The target was a type II toxin-antitoxin system VapC family toxin from Thermomonosporaceae.

Target sequence: MAKQGILLARTLVLDCEGLSKAALNDRIMQLHLMHAARRSTNVVVSAVTLTELLRGGPRDAAIHRVVKRMNVKDLTPELARHAGELLGTQGFTAEASIDAMVAATALAEPRPVVILTSDPKDLRALTEGAPGVSVTSI

Starting nanobody, numbered sequentially rather than by an antibody scheme: QVQLVETGGGLVQPGGSLRLSCTASGFTFDDYIATWYRQAPGKQRELVAVILLDDGSTNYTDSVRGRFTISRDNTKNMVYLQMNSLKPEDTAVYYCNVIGLDSWGQGTQVTVSS

Backbone model:
Amino acid sequence: MAKQGILLARTLVLDCEGLSKAALNDRIMQLHLMHAARRSTNVVVSAVTLTELLRGGPRDAAIHRVVKRMNVKDLTPELARHAGELLGTQGFTAEASIDAMVAATALAEPRPVVILTSDPKDLRALTEGAPGVSVTSI
Amino acid sequence: QVQLVETGGGLVQPGGSLRLSCTASGFTFDDYIATWYRQAPGKQRELVAVILLDDGSTNYTDSVRGRFTISRDNTKNMVYLQMNSLKPEDTAVYYCNVIGLDSWGQGTQVTVSS
């Protein structure tokens, strides 16, 4: 069995906790973003993640500011269909729909992909077996 | 096979110190992000410290800030965690990892007890 080295991420996907930490200038998240900028890593957020954080209040300004430097990906019918397939294959119910949409977005991006999340269990299950896609706890 | 191996754990009294080591095998350090995590019994694995291997920039979770120091020696393919002023709540299995690696080592047990 041939071994493969670890490749630096081409795509960094943030879930809602990752985006929230970016907006709050969390110190550890800032190291991830600094590394990404230095390496020209594409920072990706699913549009569904915006529905989790934006509420129309003053706090939204910080989210809008950091999102300007990120690539917000539409949730297309194709991605939604794929997210549903991930739920079915891994035995999840619709309660994991947001995680499945994030996973489907990550699986469609140029690899290697790293997903940053504070709760990696479901995202690891939903991306299981995908070469070049990993989930990192922040 | 790509692996990171943790050593240096042990039993220590409160207030004591330990130095954990993380040795890479199957690859050489490059421009990666290395991390230490820990998992106490009955708890989820939690982030402890982060280091950028290219320039040595570090940061820490609040519970260890000022007591723990992450460092690296790229010539030896090693990352370290110097743990000072240890407390019973630091008792856990400690794991190192590199962002993008999907496998975990066995970890090294740290027990802080009178």

All structures and effects described here are unverified computational predictions, not measurements.

## Variant 1

Predicted binding after S57Y+I99Y was far worse than that of the template, the best design so far and initially the starting nanobody. Binder S57 in CDR2 had only grazed target L31 and M34, while I99 in CDR3 had rested against target H32, V114 and T136. The double tyrosine variant had no reliable pose, perhaps because a ring did not fit.

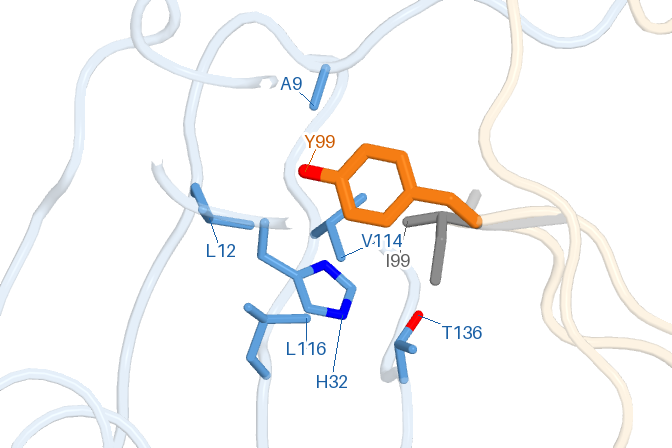
I99Y overlaid on the template's pose, with the old side chain gray, the new one orange and target residues, including H32, V114 and T136, blue. Each close-up shows one of several predicted models, with close polar atoms joined by dashes; the text goes by what most predictions agree on, which may be fewer bonds.

## Variant 2

With S57D+G100S, the binder was predicted to bind much more weakly. Both original residues had been marginal contacts, with CDR3's G100 skimming target I6, V114, S134 and T136. No dependable pose emerged, so the contacts could not explain the loss.

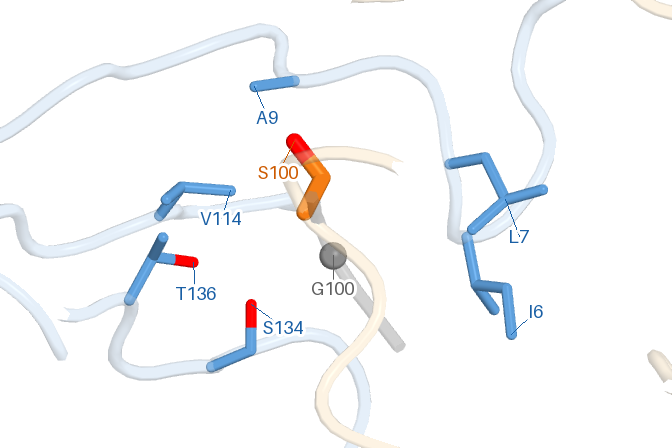
G100S near target I6, V114, S134 and T136.

## Variant 3

Under I33Y+G100S, the modelled interface became far weaker. Binder I33 in CDR1 had lain against the target's helical H32 and H35, where tyrosine may have been too bulky. However, the complex could not be placed with confidence, and G100S was an equally plausible cause.

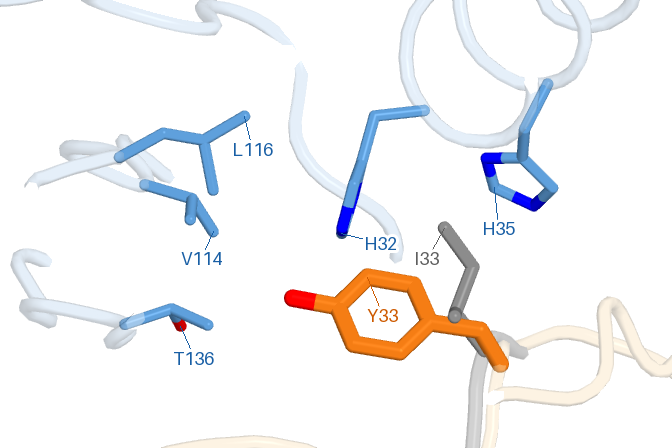
I33Y overlaid on the template's pose, near target H32 and H35.

## Variant 4

For V50A+S57I, predicted affinity fell sharply. In CDR2, I57 gained packing against target L31 and M34, but A50 hardly reached target I28 and L31, which valine had covered. Binder D54 also lost its salt bridge to target R38. New hydrogen bonds from binder N59 and G100 apparently could not compensate, suggesting that hydrophobic cover at position 50 mattered.

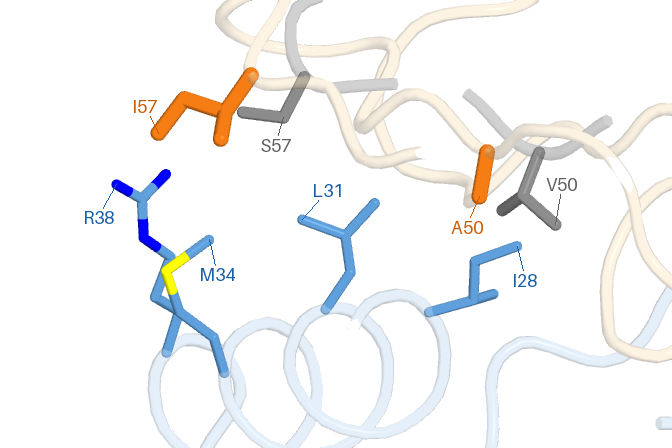
V50A+S57I beside target I28, L31, M34 and R38.

## Variant 5

In the D54E+D102N variant, the binder's predicted hold was stronger, and this became the template. The longer E54 in CDR2 switched the salt bridge from target R38 to R39. In CDR3, D102 had only brushed the target's V133–V135 strand, whereas N102 hydrogen-bonded to the backbone of V133 and V135 and sat against S134. Unlike aspartate, asparagine can donate hydrogen bonds, which may have helped. Binder I99 meanwhile lost contact with target H32.

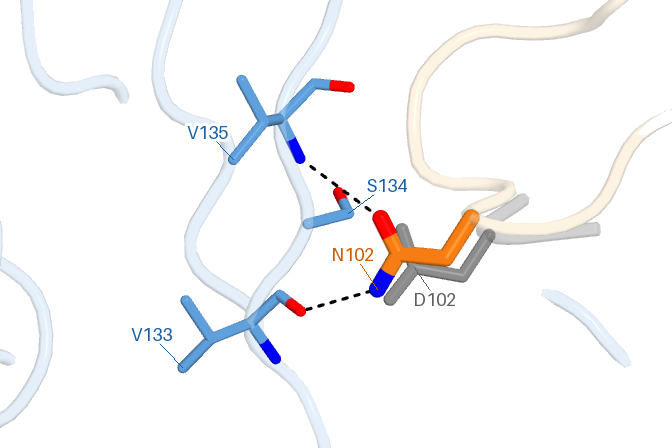
D102N alongside target V133, S134 and V135.

## Variant 6

Computed binding after D30A+L52F was far worse than the template's. CDR1's D30 had scarcely met target K3, and alanine made no lasting contact. CDR2's L52 had lain against target L31 and H35, while F52 met L31 and M34 instead. The pose shifted, breaking the backbone hydrogen bond from binder D31 to target H35 and taking binder V2 and F27 off target I6. The ring may have forced this movement.

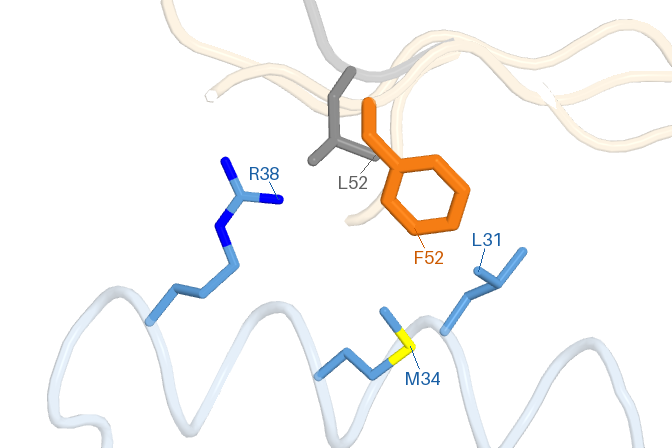
L52F near target L31, M34 and R38, with the template overlaid on the new pose.

## Variant 7

The F27A+L52M binder was expected to bind far more weakly. Alanine removed the CDR1 ring that had leaned on target I6, and flexible methionine replaced the branched leucine against target L31 and H35. Either could have loosened the fit, but no trustworthy pose remained to tell them apart.

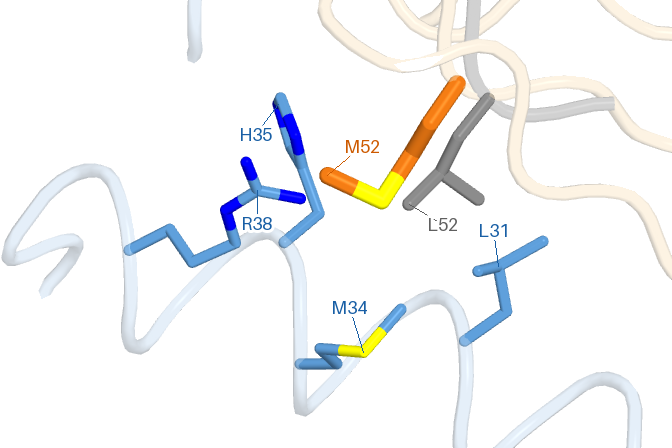
L52M near target L31, M34, H35 and R38.

## Variant 8

G26L+N102I made the predicted interface much weaker. CDR1 position 26 stayed peripheral, near target Q4. Isoleucine at 102 could not make asparagine's side-chain hydrogen bonds; in a shifted pose, it bonded backbone to backbone with target L7 and nestled against residues including P112 and V114. Binder D31 lost its bonds to target H35 and R39, and Y32 its bond to target I6, probably outweighing the new packing.

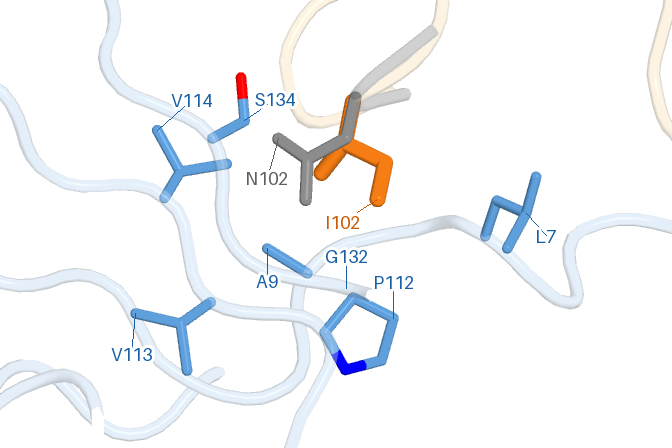
N102I near target L7, P112, V114 and S134, with the template overlaid on the new pose.

## Variant 9

With I33T+N59Y, computed affinity dropped steeply. Threonine offered target H32 and H35 less hydrophobic surface than isoleucine, while tyrosine added bulk where CDR2's N59 had met target R27 and I28. Without a credible pose, neither change could be singled out.

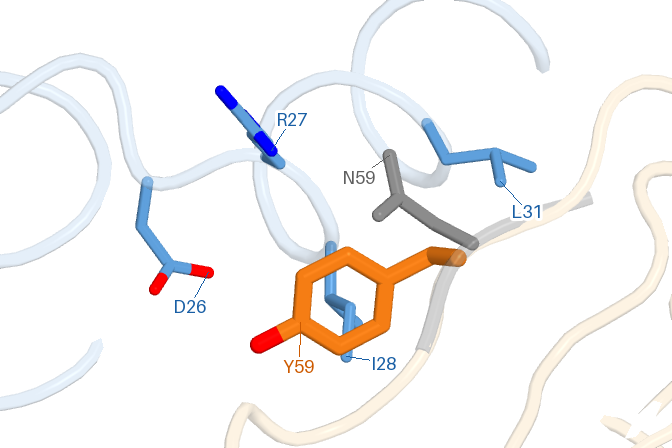
N59Y overlaid on the template's pose, near target R27, I28 and L31.

## Variant 10

In the I99F+N102D variant, the modelled hold was far weaker. F99 kept isoleucine's contacts with target V114 and T136 and also reached L12, H32 and L116. D102 stayed against target S134 but lost the hydrogen bonds to the strand, and binder Y32 lost its bond to the backbone of target I6. The ring may have gained packing at the expense of the surrounding fit.

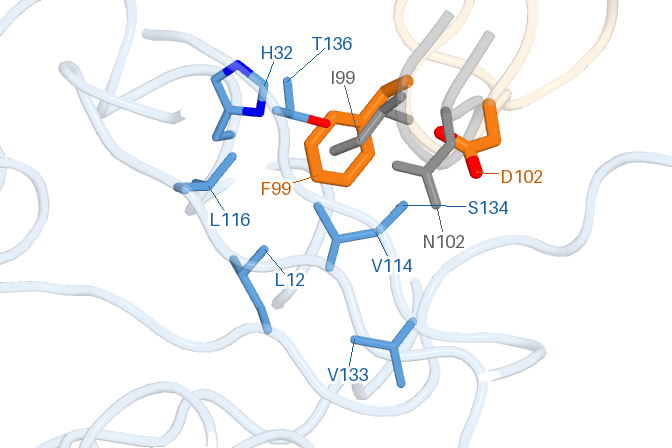
I99F+N102D among target L12, H32, V114, S134 and T136.

## Variant 11

Predicted binding after T58S+I99L was better than the template's, and both changes were carried forward. CDR2 position 58 made only glancing contact with target L31 before and after. L99 kept target V114 and T136 and regained H32, although binder N59 left target I28 and N102 lost its bond to target V135. Leucine's shape may have suited the site, but its effect was not isolated.

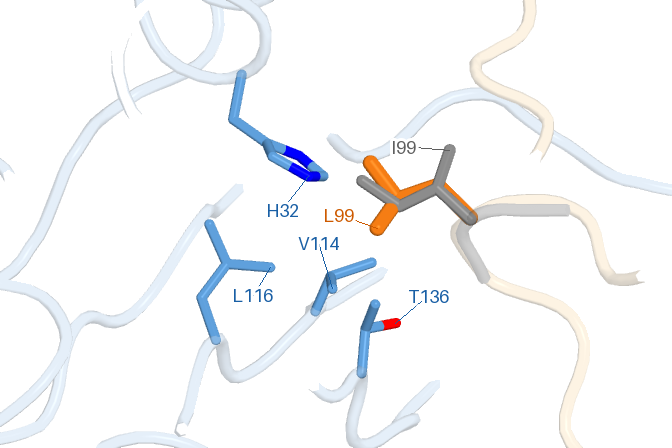
I99L beside target H32, V114, L116 and T136.

## Variant 12

I33Y+G100S, evaluated on the updated template, was predicted to bind much more weakly. As before, I33 had rested on target H32 and H35, G100 had made only faint contacts, and replacing both left no reliable pose. The intervening changes had not made this pair tolerable.

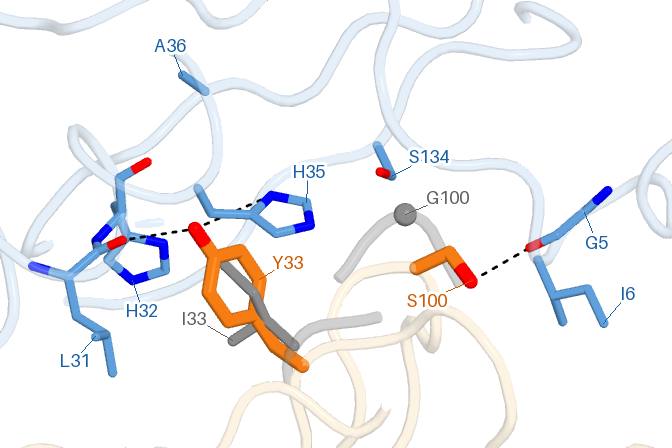
I33Y+G100S near target I6, H32, H35 and S134.

## Variant 13

Under G26L+L99W, the computed interface became weaker. L26, like glycine, only skimmed target K3, Q4 and G5. W99 kept target V114 and T136 but traded H32 for A9, L12 and H35. Binder G100 and N102 gained hydrogen bonds to the target strand, yet binder V2 lost target G5 and F27 lost target I6. Either larger side chain could have disturbed that edge of the interface.

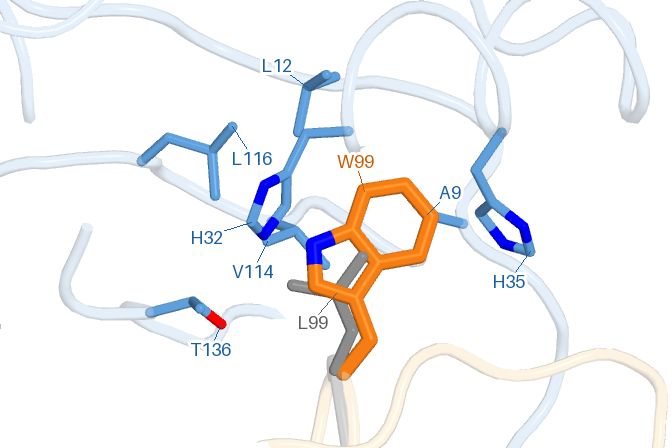
L99W among target A9, L12, H35, V114 and T136.

## Variant 14

For E54D+L99V, predicted affinity rose, giving a new template. By this stage E54 had only a faint contact with target R38, and returning to aspartate restored the salt bridge. V99 kept target V114 but gave up H32 and T136. The recovered charge pair may have driven the gain, or the compact valine may have seated CDR3 more easily.

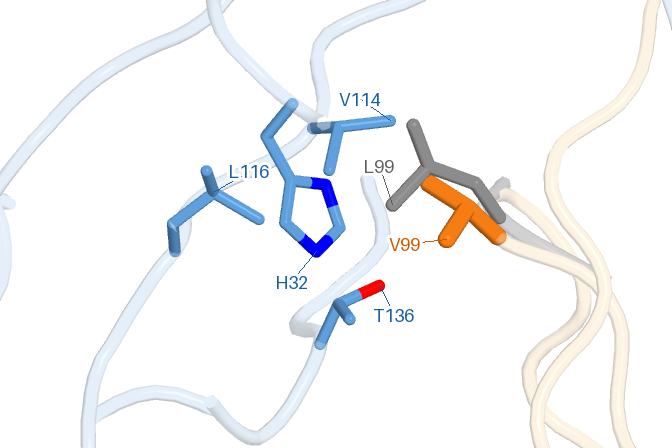
L99V near target H32, V114 and T136.

## Variant 15

In the Y32H+N102D variant, the predicted hold was about unchanged, and the template was kept. In CDR1, histidine reproduced tyrosine's hydrogen bond to the backbone of target I6 and its packing against I6 and L8. D102 lost the bond to target V133 but stayed against S134, while binder N59 gained contact with target L31. Asparagine at 102 thus seemed dispensable here, casting more suspicion on F99 in variant 10.

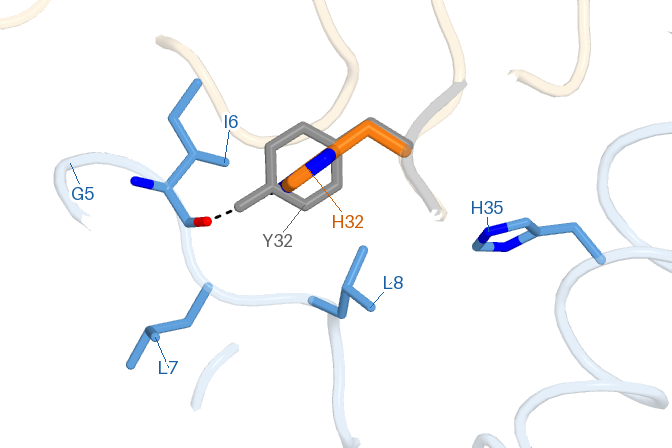
Y32H beside target I6, L7 and L8.

## Variant 16

Modelled binding after Y32H+G100Y was worse than the template's. Binder H32 again preserved tyrosine's contacts. Where glycine had been marginal, Y100 lay against target I6, P112 and G132 and made a backbone hydrogen bond to S134. These additions did not explain the decline. Since Y32H had appeared tolerable in variant 15, losing glycine's backbone freedom was a plausible cause.

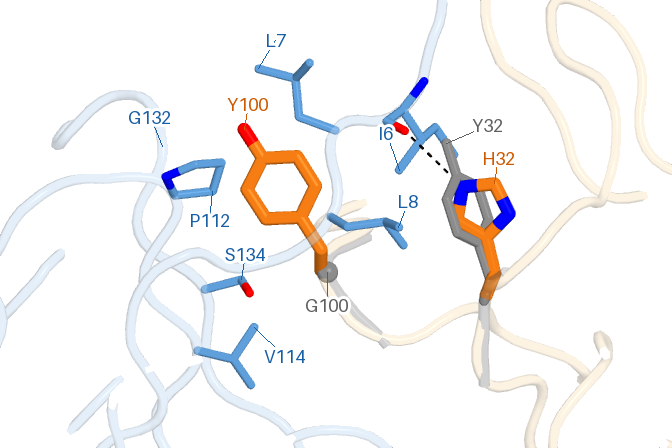
Y32H+G100Y near target I6, L8, P112, G132 and S134.

## Final design

Variant 14 was the best overall, with a confidently modelled interface and far better predicted binding than the start. Its net changes were T58S+I99V+D102N, position 54 having returned to aspartate.

Final sequence: QVQLVETGGGLVQPGGSLRLSCTASGFTFDDYIATWYRQAPGKQRELVAVILLDDGSSNYTDSVRGRFTISRDNTKNMVYLQMNSLKPEDTAVYYCNVVGLNSWGQGTQVTVSS

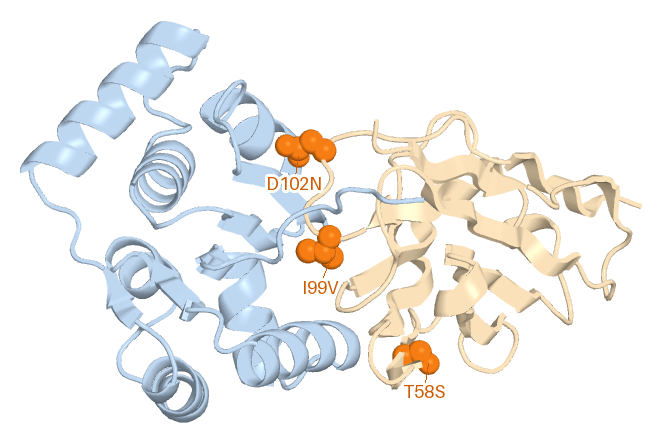
The whole final complex, with the target pale blue, the binder pale orange and side chains that differ from the start as orange spheres.

## What the predictions favored

Because changes always came in pairs, individual preferences remained inferences. Against the target's I28–H35 helical face, the predictions favored keeping the binder's aliphatic I33, L47, V50 and L52; every variant altering 33, 50 or 52 fared far worse. Acidic binder D31 paired with target R39, and D54 and D55 with R38.

On the target's N-terminal loop, binder V2 and L101 covered I6, while position 32 suited a hydrogen-bonding ring, either tyrosine or histidine. Along the target's last strand, binder Y37 bonded to the backbone of S137, and position 102 favored a small polar residue, with asparagine retained and aspartate apparently tolerable.

At binder position 99, facing target V114, the predictions favored valine or leucine. They argued against an aromatic ring there, against replacing G100, and against added bulk that gained contacts while displacing CDR1 from target I6, H35 and R39.